User: The only tryptophan in this target, a response regulatory domain-containing protein from Cytophagales, lies beside a proline-rich stretch where a nanobody is modelled to bind.

Target: MPKKLRSVVLIDDNETTIFLNNRLLTRLEVADNVLTFSRAEQAFDALWGTETAGAPAHGAPDLVFVDLKMPGMDGFEFLQRFNELPEPVRQQTVLTVLTTSMHAADTARVAQYPNIEYLSKPLTEEKMEKLLKKRF

Starting nanobody: QVQLQESGGGLVQPGGSLRLSCAASGSTSSINYMGWYRQVPGKERELVATISSNGRTYFADSARGRFTISRGNAKNTVYLQMNNLKPEDTAVYYCWSLRGYSPEGETWGQGTQVTVSS

The predicted pose of the binder on its target:
Amino acid sequence: MPKKLRSVVLIDDNETTIFLNNRLLTRLEVADNVLTFSRAEQAFDALWGTETAGAPAHGAPDLVFVDLKMPGMDGFEFLQRFNELPEPVRQQTVLTVLTTSMHAADTARVAQYPNIEYLSKPLTEEKMEKLLKKRF
Amino acid sequence: QVQLQESGGGLVQPGGSLRLSCAASGSTSSINYMGWYRQVPGKERELVATISSNGRTYFADSARGRFTISRGNAKNTVYLQMNNLKPEDTAVYYCWSLRGYSPEGETWGQGTQVTVSS
């Protein structure tokens, strides 16, 4: 179902991955805005800062892709902080881990959190279509 | 700093309707979300519906299709319209609001009883 999202966020410290994924999302016309961050902590603060007046300019994102392995705040810490947000805030956003093909411990850690999608890199048109139909 | 006052609860037959109201007072300008939770004695509060300051709504599966949520003209009042009520909707309904995005910004009303009698 082709529903155009308001915003999608890409969080990955790899500039090539950001470029390729942004190009894919643009070609597919998935969203009105695509926001990119190379640092997970900067992304979190921009989206859900703890300041009393800190609502993001674009509102809560519809969809977030986050890599697990990043310097500084990694994807697991990002998931933990996301899960500490109130449920109504979390329900506004589909959070998707996008990571290299992995086993065992990483999948198990992500599975501890409810409603998190887990996709292997690379992001493809097929993976996007399935995700959108499942969650939107 | 925010106070919430619910009204509109009561006794209704299965299949009936009720409209709950919640008025916010105090420091209301930074409220990002308002909504409703409900609680059956002995169970945890569960989310029913929310509306954001920009009008986006969310409904729990149990409410979707039967309940609607809206804001009043002054933005400080939220309404929950509950249609086709079922005995399992019997609960204390709490108005809820959130300033910002963190739990420290949550405020709860005192609760209003909704009873759907057999």

Numbering runs sequentially along each chain, not by an antibody scheme. How should I read the results?

Advisor: All structures and outcomes here are model predictions, untested by experiment. Each candidate carries replacements in the nanobody and is compared with the parent, the best design so far.

User: In CDR3, S102 grazes the target's P86. What does S102→W do?

Advisor: The ranking hardly moves, so the parent stays. The pose shifts and W102 only brushes the target's W48. Gains at target A60 and Q92 may be offset by losses at P86, V89 and another part of Q92.

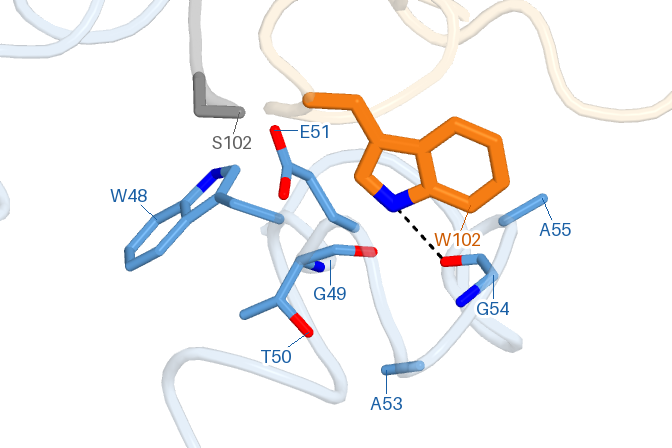
S102→W (old side chain gray, new orange) near target W48 and G49 (blue), with the old binder laid onto the new pose. The close-ups each come from a single predicted structure, whose polar contacts are dashed; a bond that most other predictions lack is treated as absent in the text.

User: S30 in CDR1 has no steady contact, while P103 in CDR3 rests on target P86. What about S30→A with P103→D?

Advisor: The pair ranks far lower, with no reliable pose. Losing proline's rigidity and nonpolar contact could be responsible, but the replacements aren't separated.

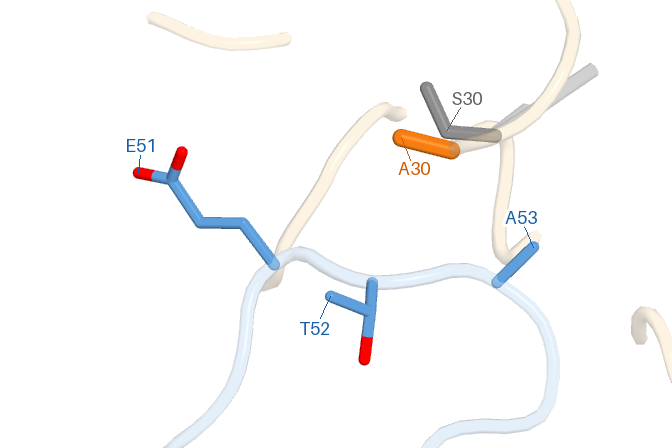
S30→A with target E51, T52 and A53.

User: Y33 in CDR1 lies against target V89 and Q92. And Y33→N?

Advisor: It is predicted to weaken binding greatly. No dependable pose emerges, perhaps because asparagine is too short and polar to cover the valine.

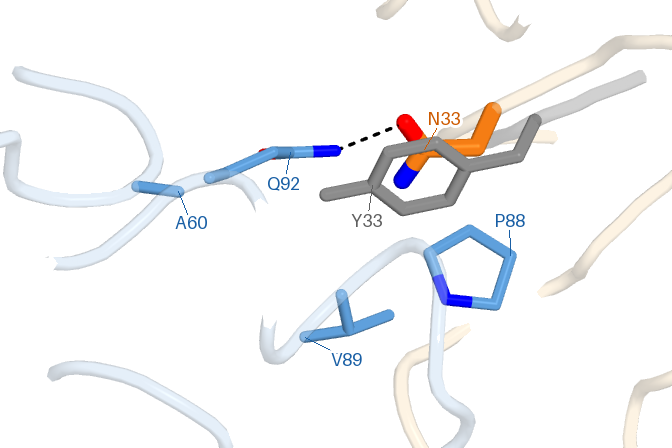
Y33→N with target P88, V89 and Q92.

User: G100 in CDR3 makes no lasting contact. How does G100→Y fare?

Advisor: The calculation strongly disfavors it and leaves the pose uncertain. Contacts don't explain this, though the loop may need glycine's flexibility or small size.

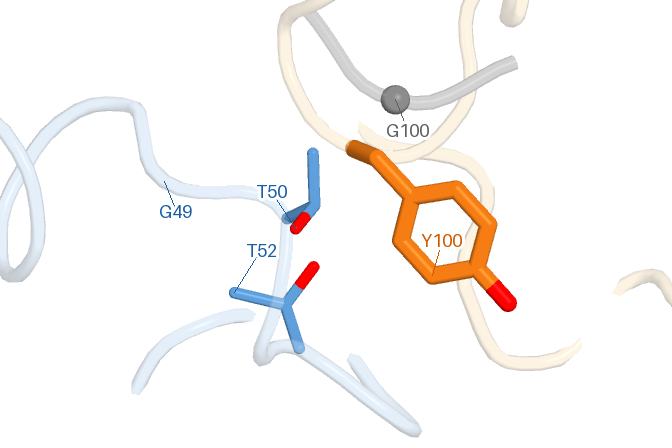
G100→Y with target G49, T50 and T52.

User: Take Y33→H, at target V89 and Q92, with Y58→F in CDR2, where the tyrosine leans on target Q91.

Advisor: That candidate is predicted to bind much worse, without a settled pose. Both positions keep a ring but lose a hydroxyl, and either could be at fault.

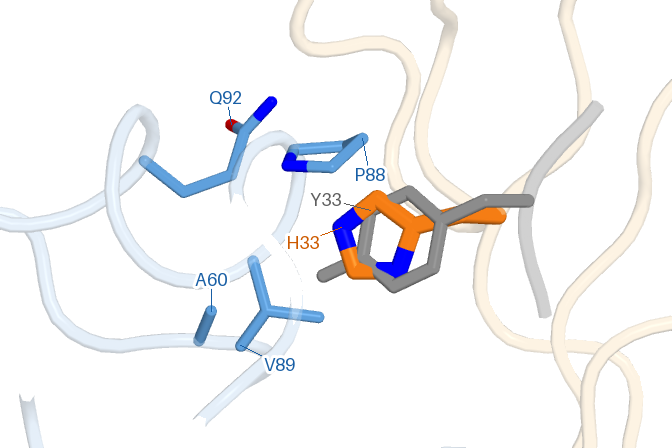
Y33→H with target P88, V89 and Q92.

User: L98 in CDR3 sits against target P86. What happens with L98→D?

Advisor: It is predicted to be very damaging, and the pose becomes unreliable. A carboxylate is probably a poor partner for proline's nonpolar ring.

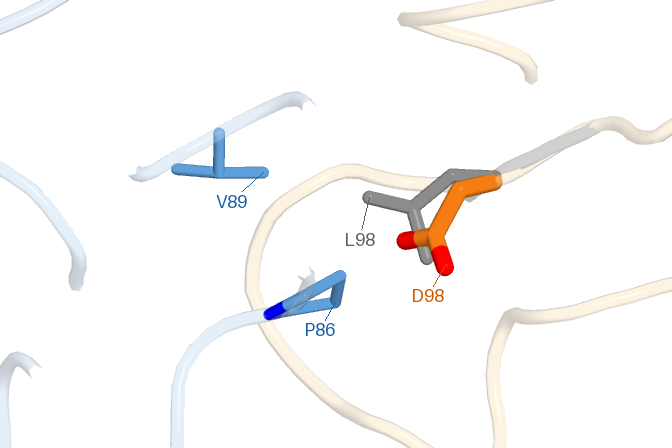
L98→D near target P86 and V89, with the variant laid onto the earlier design's pose.

User: N54 in CDR2 has no steady contact. What about N54→D?

Advisor: This is predicted to strengthen binding, and the candidate becomes the parent. D54 forms a salt bridge with the target's R6. Aspartate is nearly asparagine's shape, so the added charge likely explains the gain.

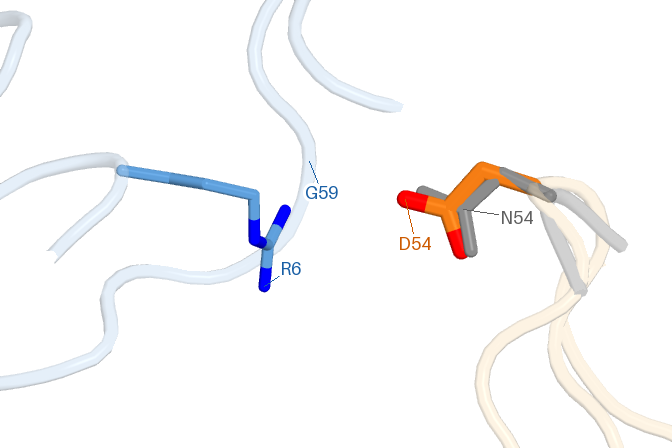
N54→D with target R6 and G59.

User: Y101 in CDR3 touches target W48, P56 and V89, while G100 has no regular partner. How about G100→D with Y101→R?

Advisor: Together they rank far lower, and no clear pose is found. The loop loses both its glycine and a ring suited to nonpolar neighbors, and either loss might suffice.

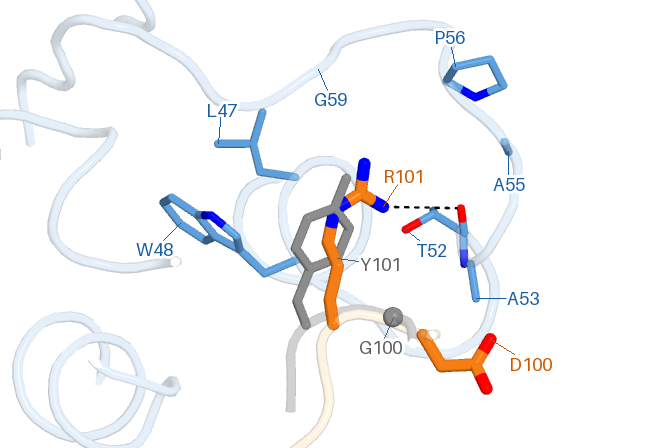
G100→D and Y101→R with target W48, T52 and P56.

User: And G100→S alone, at that same noncontacting position?

Advisor: Predicted binding is much worse, again with an uncertain pose. Since even serine is costly, the loop may adopt a backbone shape that only glycine readily allows.

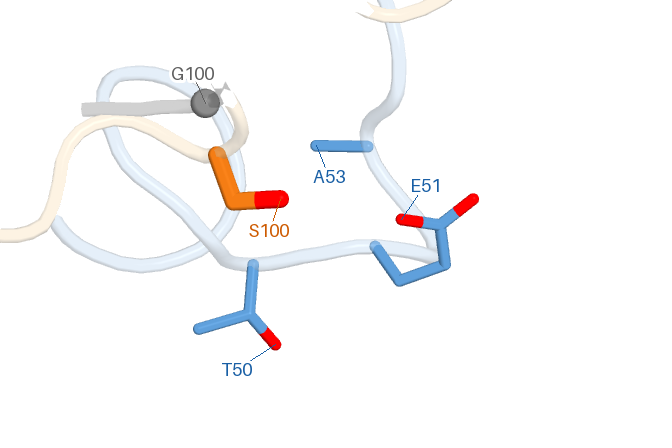
G100→S with target T50, E51 and A53.

User: Back at Y33, against target V89 and Q92, what does Y33→R do?

Advisor: It ranks lower. R33 lies along Q92 and hydrogen-bonds to it, but gives up V89, suggesting that the polar contact cannot make up for the ring's packing.

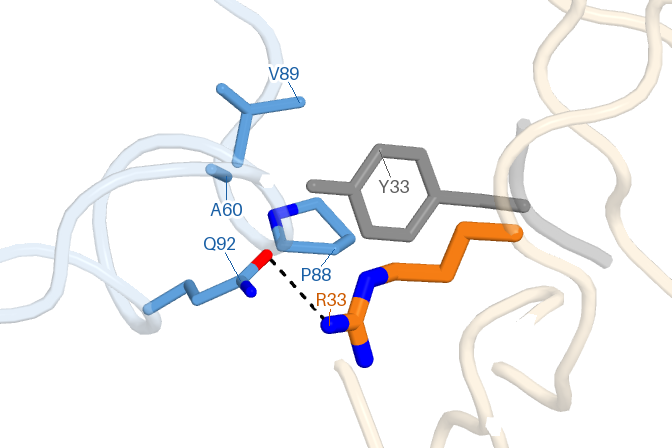
Y33→R with target P88, V89 and Q92.

User: S30 has no consistent target partner. What about S30→G?

Advisor: It is predicted to be tolerated, with no real gain, so it isn't kept. G30 just skims the target's G54, and the serine side chain seems to contribute little.

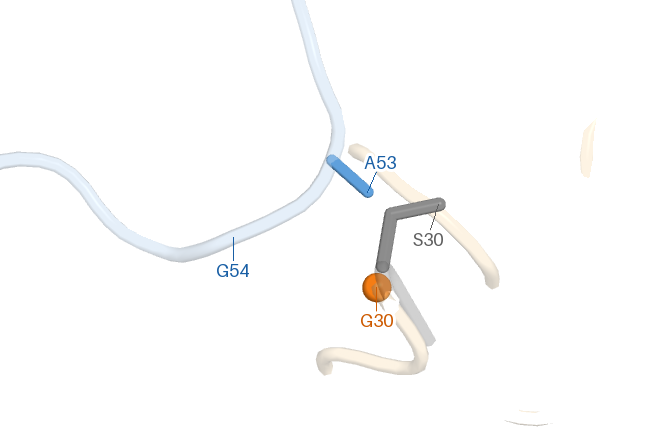
S30→G with target A53 and G54.

User: In this parent, E106 of CDR3 rests against target P86. And E106→Q?

Advisor: The two rank about level, and the parent stands. Q106 touches P86 only faintly, so neither that contact nor the charge appears important.

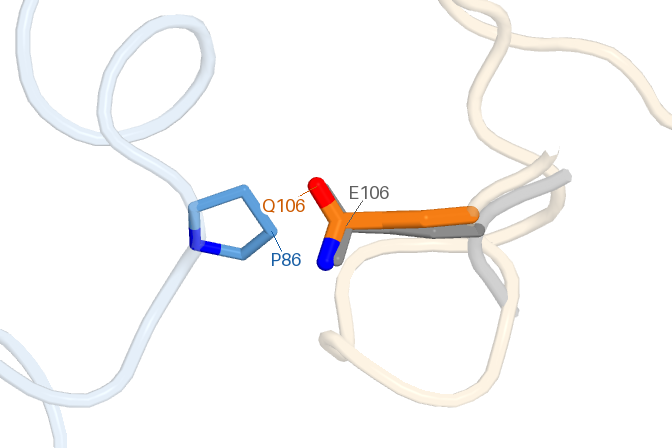
E106→Q with target P86.

User: Consider Y58→R with Y101→R. The first tyrosine meets target Q91, and the second W48, P56 and V89.

Advisor: The calculation disfavors this candidate and gives no trustworthy pose. Both candidates containing Y101→R lose ground, which hints that this ring matters, but neither isolates it.

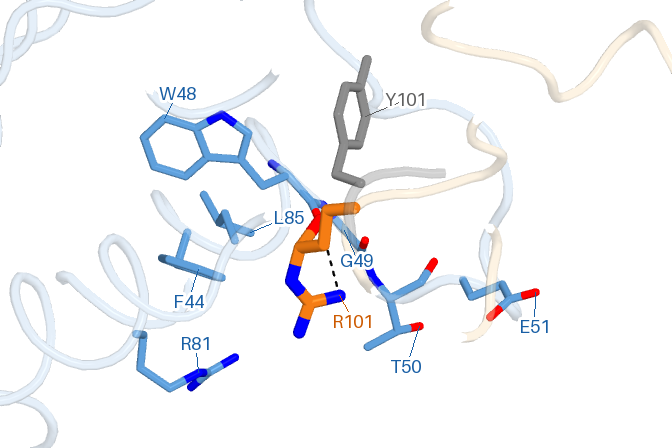
Y101→R with target F44, W48 and L85.

User: What if Y33→W puts a larger ring against target V89 and Q92?

Advisor: That is predicted to weaken binding sharply, leaving the pose unresolved. With smaller and charged residues also disfavored, the spot seems to suit tyrosine's particular size and shape.

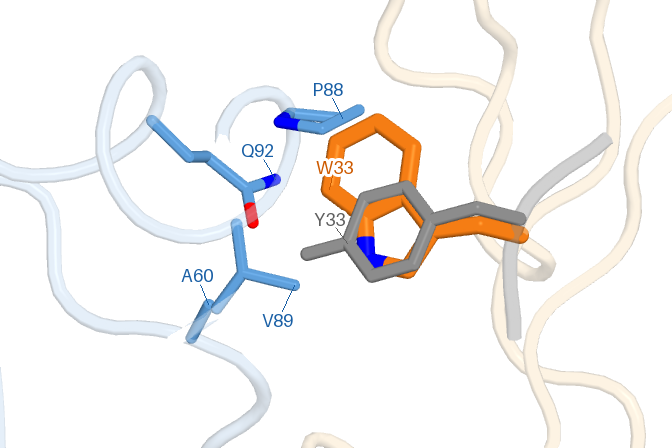
Y33→W with target P88, V89 and Q92.

User: How about Y58→G with E106→Q, where the old residues contact target Q91 and P86, respectively?

Advisor: The combination is predicted to be advantageous, and both replacements enter the parent. G58 grazes target Q91 and Q92, Q106 has no steady contact, and the backbone of the nanobody's F59 gains a hydrogen bond to Q91. E106→Q alone changed little, so Y58→G is the likelier cause, perhaps by letting the backbone approach Q91.

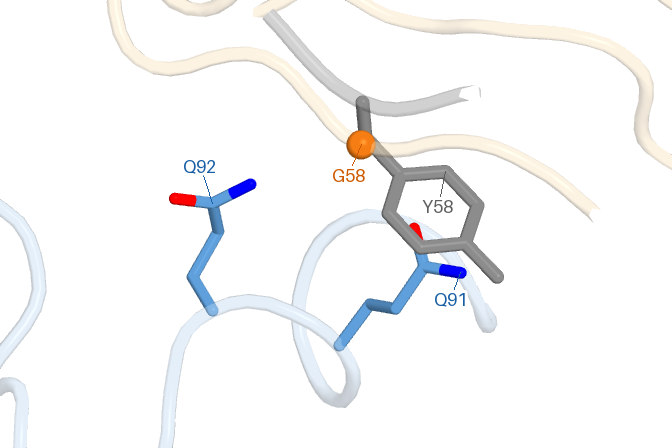
Y58→G with target Q91 and Q92.

User: R56 in CDR2 now forms a salt bridge with target D62, hydrogen-bonds to the backbone of target A60, and presses against the like-charged target R6. What does R56→W do?

Advisor: It ranks higher and is carried forward. W56 lies against target Q91 and Q92, and the nanobody's Y33 gains a hydrogen bond to Q92, while its framework Y37 loses contact with target P88. Relief of charge repulsion and the ring's broad packing plausibly outweigh the lost polar bonds.

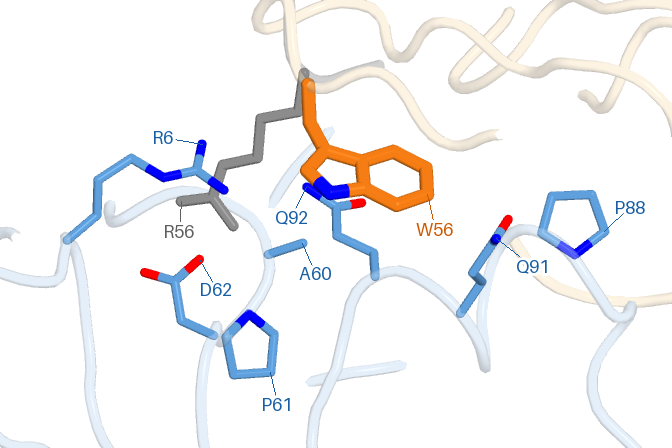
R56→W with target R6, D62, Q91 and Q92.

User: D54 pairs with target R6 through a salt bridge. What about D54→F?

Advisor: It is strongly disfavored by the calculation, with no convincing pose. The salt bridge cannot form, but asparagine held a pose without one, so phenylalanine's nonpolar bulk may also fit poorly.

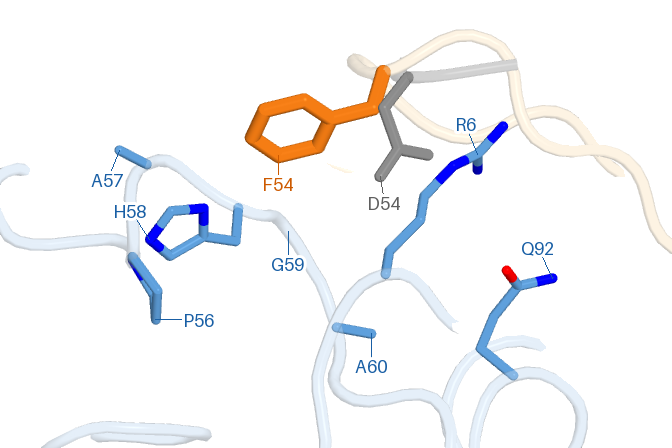
D54→F with target R6, G59 and A60.

User: Which design comes out best?

Advisor: The one carrying N54→D, R56→W, Y58→G and E106→Q. It ranks far higher than the start, and its interface is predicted with confidence.

Final nanobody: QVQLQESGGGLVQPGGSLRLSCAASGSTSSINYMGWYRQVPGKERELVATISSDGWTGFADSARGRFTISRGNAKNTVYLQMNNLKPEDTAVYYCWSLRGYSPEGQTWGQGTQVTVSS

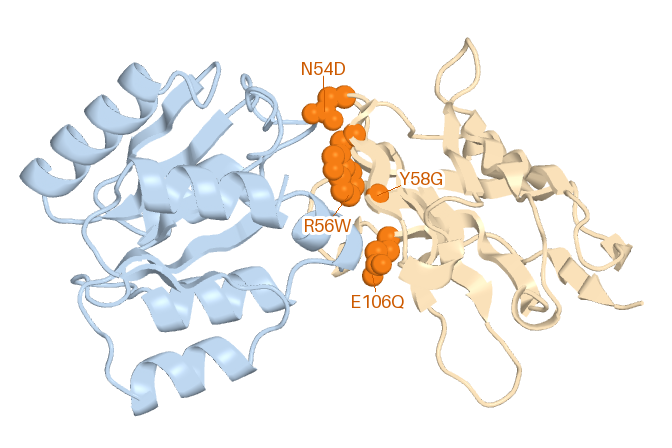
The final complex, target pale blue and nanobody pale orange, with side chains that differ from the start as orange spheres.

User: So what does this target want from a binder?

Advisor: The predictions favor nonpolar cover for the target's prolines. The nanobody's L98 and P103 meet P86, while its L47, T50 and W96 meet P88, though those three are never varied. Tyrosines suit the neighboring surface, with Y33 on target V89 and Q92, and Y101 on target W48 and V89.

In CDR2, the calculation favors a small acidic residue at 54 facing target R6, tryptophan at 56 against target Q91 and Q92, and probably glycine at 58, leaving room for a backbone hydrogen bond to Q91. Positions 30, 102 and 106 appear more forgiving.

The predictions argue against replacing Y33 or G100, putting a negative charge at 98 or a bulky ring at 54, and keeping a positive charge beside the target's R6.